Mutating a minibinder against a DjlA N-terminal domain protein

The surface covered by the binder was largely helical and acidic, with a polar loop and a few small or hydrophobic side chains among the carboxylates. It belonged to a co-chaperone DjlA N-terminal domain-containing protein from Pseudomonadaceae. All structures and effects on binding described here were computed from models of the interface, and none was measured.

Target sequence: MEFLARTLILACKHINDQSNSDSDADVELLEAIAAELGSASDAEKQCLVKSAKLLGYEAWPEEMGIL

Starting 94-residue binder: PKRELERLARRLERLVREAEGDAEEIQRNRRETRRTLRESGRAFRELSGDPDPYREHKRLATMVAVHIRHGQLERAVIALEARKRLVEEFIRSL

The binder's third helix made most of the contacts. Its K58 reached the target's loop and D26, its R59 and R69 paired with target E63 and E31, and its T62 and V66 lay against target L30, A34 and M64. Arginines from helix 2 flanked this core.

1. M to H at position 63, in helix 3, had a negative predicted effect. Histidine rested against target E63 as methionine had, but the backbone of binder R59 lost its hydrogen bond to target N16. The rigid ring may have fitted less comfortably.

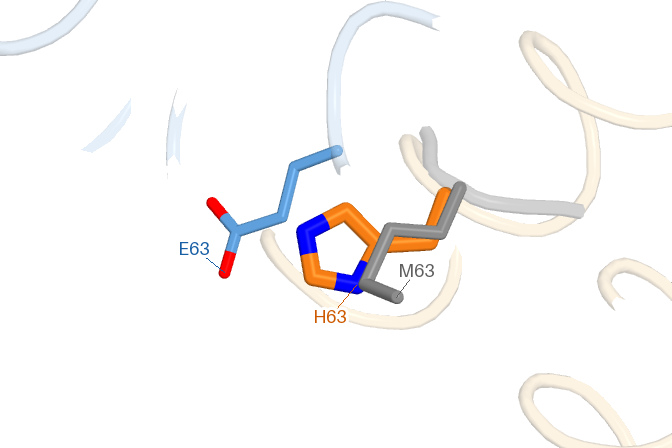
M to H at position 63 beside target E63, with the old side chain gray, the new one orange and target residues blue. Each close-up shows one of several predicted models, with close polar atoms joined by dashes; the description keeps to bonds found in a majority of the models.

2. Combining V to A at position 16, M to V at position 63 and H to F at position 70 also gave a negative prediction. V63 stayed against target E63, while F70 gave up a hydrogen bond to the backbone of target A34 and lay across A34, A35 and G65. Binder position 16, in helix 1, had no lasting target contact either way. No one mutation could be blamed.

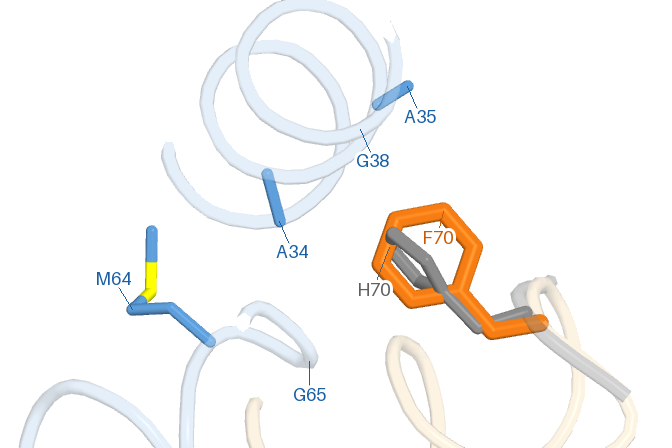
H to F at position 70, with target A34, A35 and G65.

3. I to R at position 68 was predicted to be neutral. Isoleucine had made no steady contact from this helix 3 site, whereas arginine formed a salt bridge with target E31. Binder R34 and R69 already paired with that carboxylate, so another charge perhaps added little by itself.

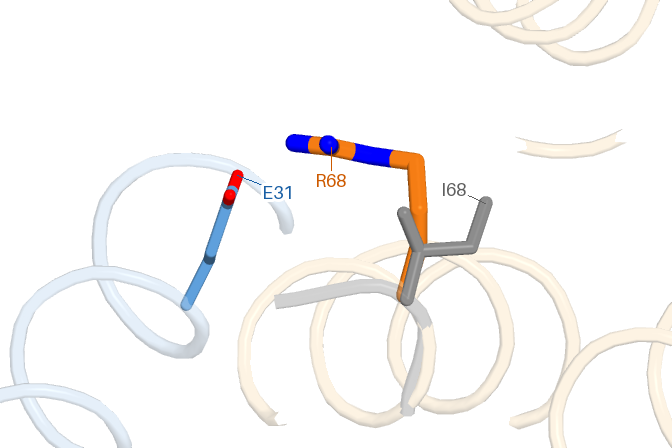
I to R at position 68, with target E31.

4. The predicted effect of V to K at position 66, R to A at position 69 and R to K at position 75 was strongly negative. The binder could no longer be placed reliably. V66 had covered target A34 and M64, R69 had paired with target E31, and R75 had bonded to the backbone of target L67. Putting a charge on a nonpolar patch while deleting a salt bridge was a plausible cause.

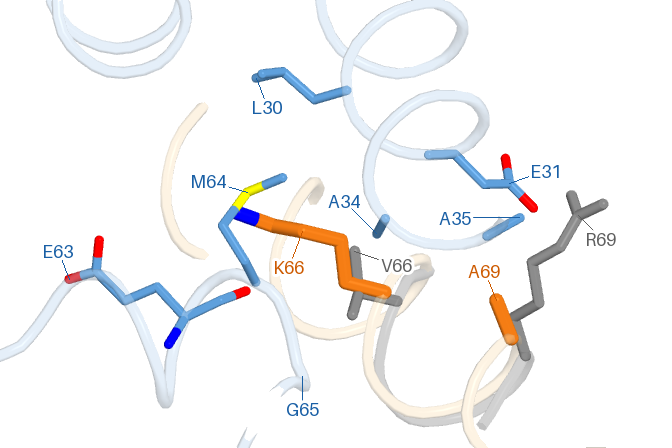
V to K at position 66 and R to A at position 69, with target E31, A34, A35 and M64.

5. R to K at position 45, Y to H at position 54 and R to V at position 59 together had a large negative predicted effect, leaving the binding mode uncertain. In the parent sequence, R45 and Y54 had hydrogen-bonded to the target backbone around S21. The shorter replacements may have fallen out of reach, and valine could not have reproduced the salt bridge from R59 to target E63.

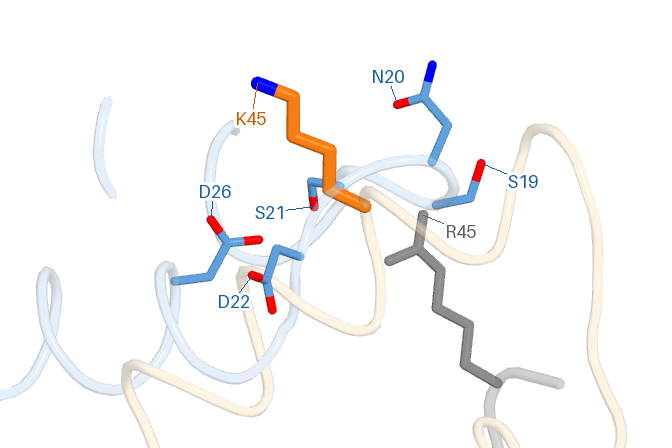
R to K at position 45, overlaid on the parent pose, with target N20 and S21.

6. Q to L at position 27, Y to K at position 54 and H to N at position 70 left predicted binding about the same. Position 27 stayed off the interface, and N70 hydrogen-bonded to the backbone of target G65 instead of A34. K54 only grazed target S19, and the bonds from binder positions 45 and 54 to the target backbone disappeared. Those bonds were apparently dispensable here, which cast some suspicion on the loss of R59 in step 5.

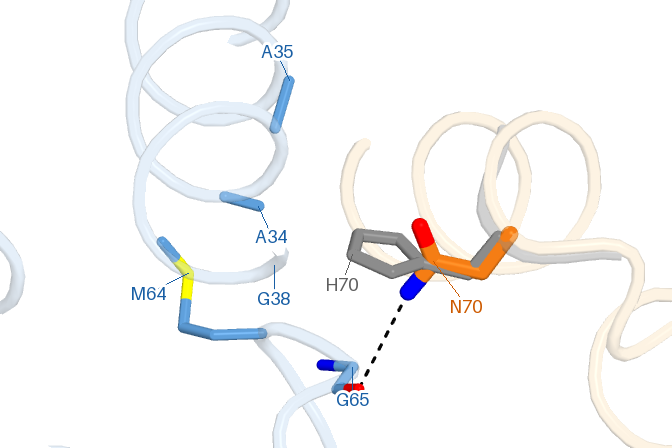
H to N at position 70, with target A34 and G65.

7. Q to M at position 72, in the loop after helix 3, made no appreciable difference to the prediction. A hydrogen bond to the backbone of target G65 became a simple packing contact, while binder H67 gained a bond to the backbone of target E62, possibly in compensation.

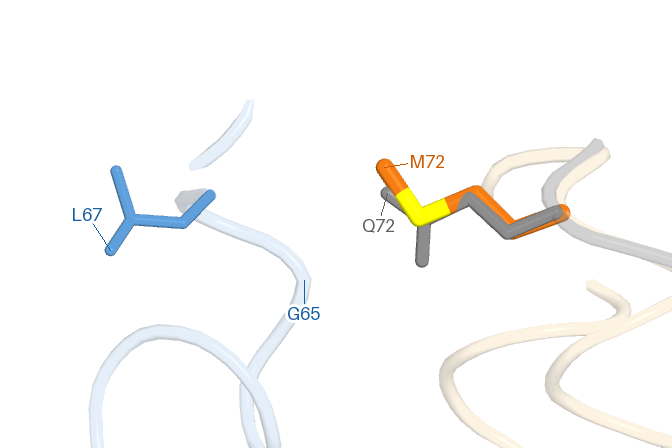
Q to M at position 72, with target G65 and L67.

8. For R to M at position 55, in helix 3, the predicted effect was again neutral. Both side chains leaned on target D17. The arginine had formed no salt bridge there, which may explain why its charge was not missed.

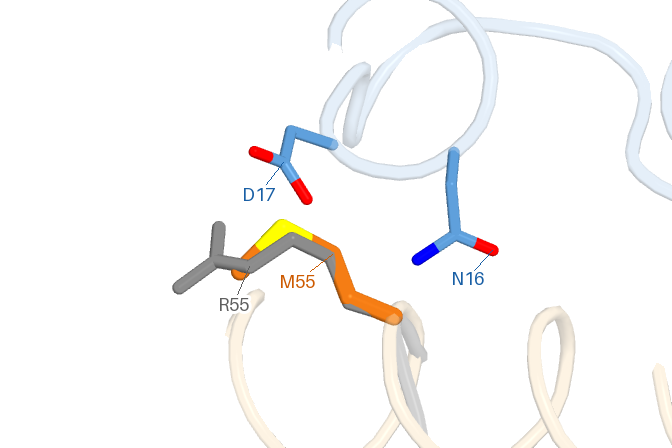
R to M at position 55, with target N16 and D17.

9. R to H at position 34, M to N at position 63 and H to S at position 67 were predicted to be strongly negative, and no dependable complex emerged. R34 had reached from helix 2 to pair with target E31, M63 had lain against target E63, and H67 had only brushed the surface. Lost charge and thinner packing could both have contributed.

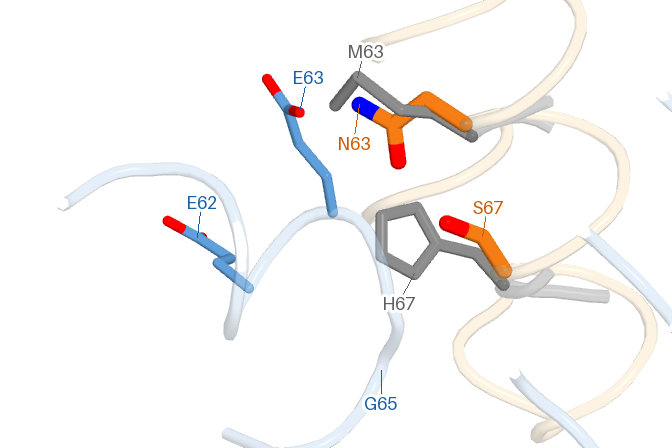
M to N at position 63 and H to S at position 67, with target E62, E63 and G65.

10. With R to K at position 38, K to F at position 58 and A to L at position 65, the prediction was sharply negative and the binder's placement unclear. K58 had paired with target D26 and hydrogen-bonded to target S21 and the backbones of I15 and Q18, a network that phenylalanine could not supply. That seemed the likeliest cause, although leucine might also have crowded target E31, and R38 had touched target D24.

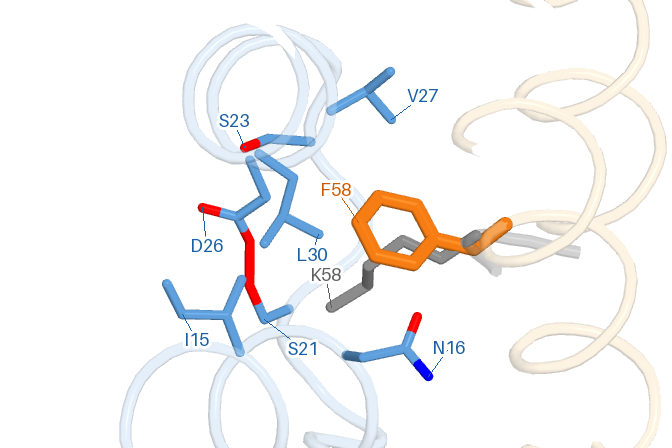
K to F at position 58, with target I15, N16, S21 and D26.

11. H to S at position 57 had essentially no predicted effect. This helix 3 histidine had only skimmed target S23, and serine made no lasting contact, so little seemed at stake. The starting design remained the parent sequence.

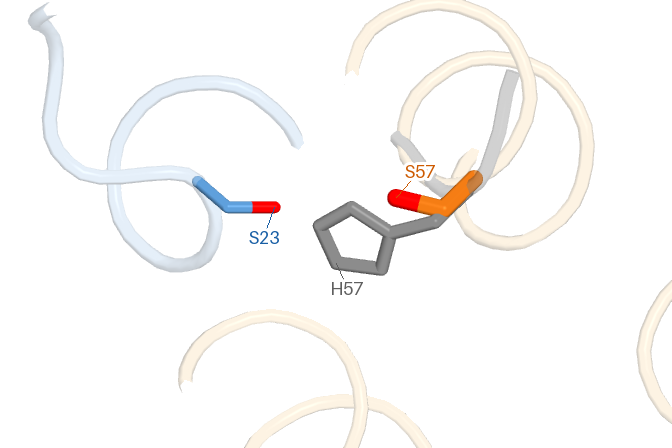
H to S at position 57, with target S23.

12. M to V at position 63, I to R at position 68 and R to T at position 83 had a strongly positive predicted effect, and all three entered the parent sequence. V63 kept the contact with target E63, R68 paired with target E31, and position 83, in helix 4, stayed off the interface. Binder R34 switched from target E31 to D24 and E28, and binder R55 gained a hydrogen bond to the backbone of target D17. Meanwhile, binder R42 and Q72 lost their bonds to target D24 and G65. R68 may have freed R34 to cover more of the acidic surface, but it had been neutral alone, so the credit went to the combination.

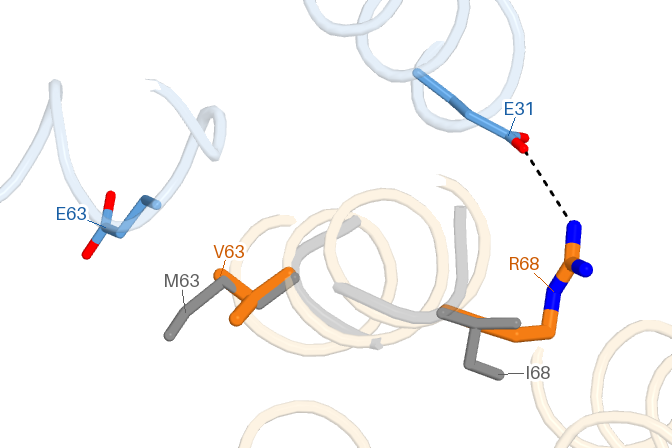
M to V at position 63 and I to R at position 68, with target E31 and E63.

13. On this new parent sequence, H to F at position 70 was positive in the prediction and was kept. The ring lost histidine's hydrogen bond to target A34 but still touched A34 and G65 and added A35. This patch of small residues probably suited a flat, nonpolar face. The same mutation had been part of step 2, so that result may have reflected the alanine at binder position 16 or the absence of R68 and T83.

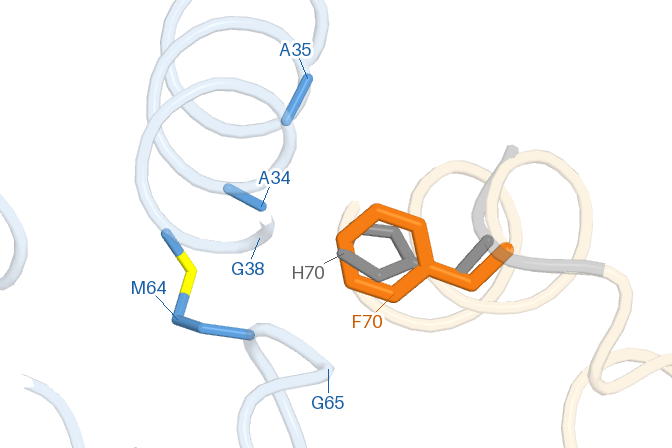
H to F at position 70, with target A34, A35 and G65.

14. K to R at position 58, R to Y at position 69 and R to K at position 75 produced a large negative predicted effect. R58 retained lysine's polar partners, and K75 kept the bond to target L67 while adding a salt bridge to target E62. Y69 touched target A35 but lost E31, and binder F70 shifted from target A35 to G38. The missing E31 salt bridge was a reasonable suspect, though it was not tested alone.

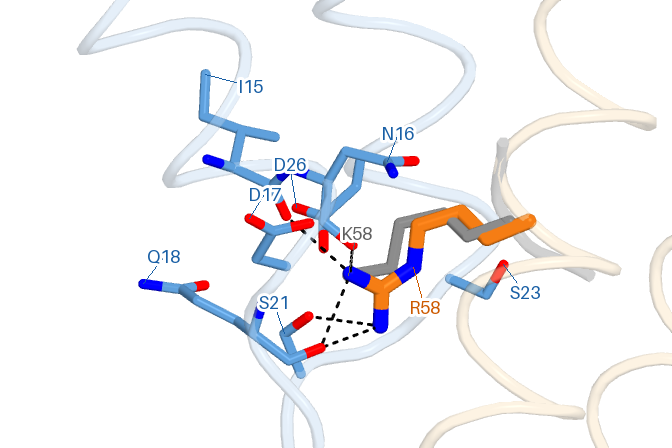
K to R at position 58, with target I15, N16, Q18, S21 and D26.

15. The prediction for R to K at position 38, R to P at position 45 and A to Q at position 65 was heavily negative, with no trustworthy binding mode. Proline may have distorted helix 2 where R45 had met target N20 and S21. As in step 10, this variant also replaced R38 and enlarged A65, next to target D24 and E31 respectively, so either could have mattered.

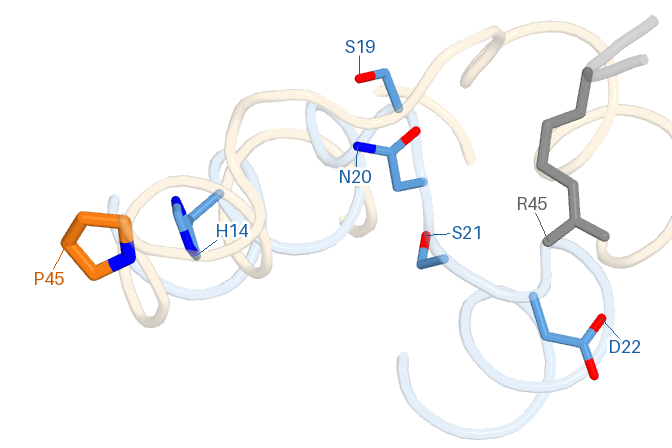
R to P at position 45, overlaid on the parent pose, with target N20 and S21.

16. F to T at position 90, in helix 4, had a strongly negative predicted effect, and the complex could not be modelled with confidence. F90 had made no steady target contact, so the interface offered no explanation. The ring may have helped hold the binder's own helices together.

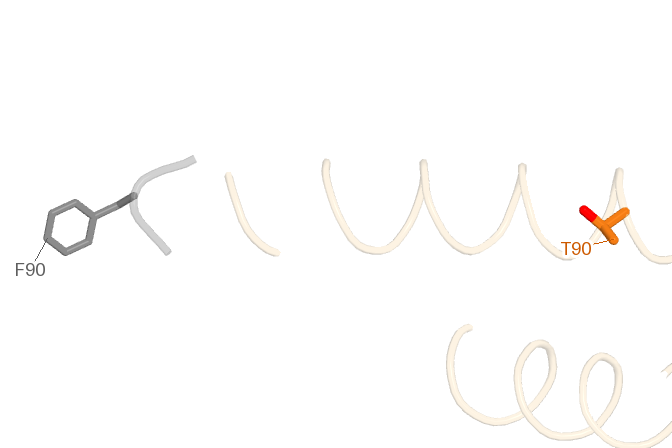
F to T at position 90, overlaid on the parent pose, with no target residue near enough to draw.

The best design came from step 13 and was predicted to bind far better than the start. It carried M to V at position 63, I to R at position 68, H to F at position 70 and R to T at position 83.

Final sequence: PKRELERLARRLERLVREAEGDAEEIQRNRRETRRTLRESGRAFRELSGDPDPYREHKRLATVVAVHRRFGQLERAVIALEATKRLVEEFIRSL

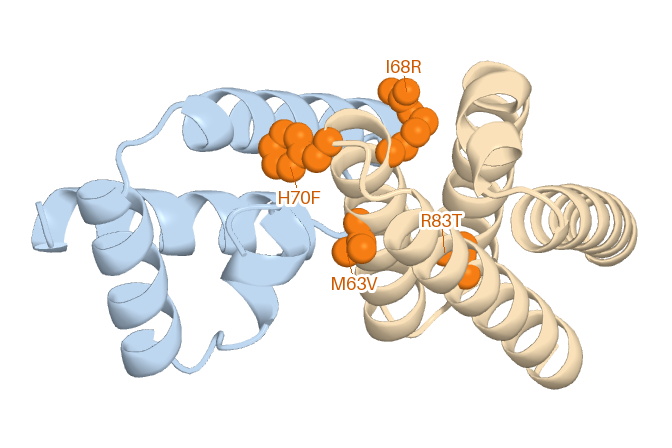
The final complex, with the target pale blue, the binder pale orange and side chains that differ from the start as orange spheres.

The predictions favored a binder that met this acidic surface with well-placed positive charges: K58 at the target's loop and D26, R59 at target E63, R68 and R69 at target E31, and R34 at target D24 and E28. Among these sat compact side chains at binder positions 62, 63, 65 and 66, with phenylalanine preferred at 70 over the target's alanines and glycine. Binder positions 54, 55, 57 and 72 tolerated certain substitutions in the starting design. The predictions argued against removing the key charges, putting a charge at 66, enlarging 65 or introducing proline into helix 2, although each of these warnings came from combined mutations. They also favored keeping the large hydrophobic F90, even though it lay away from the target.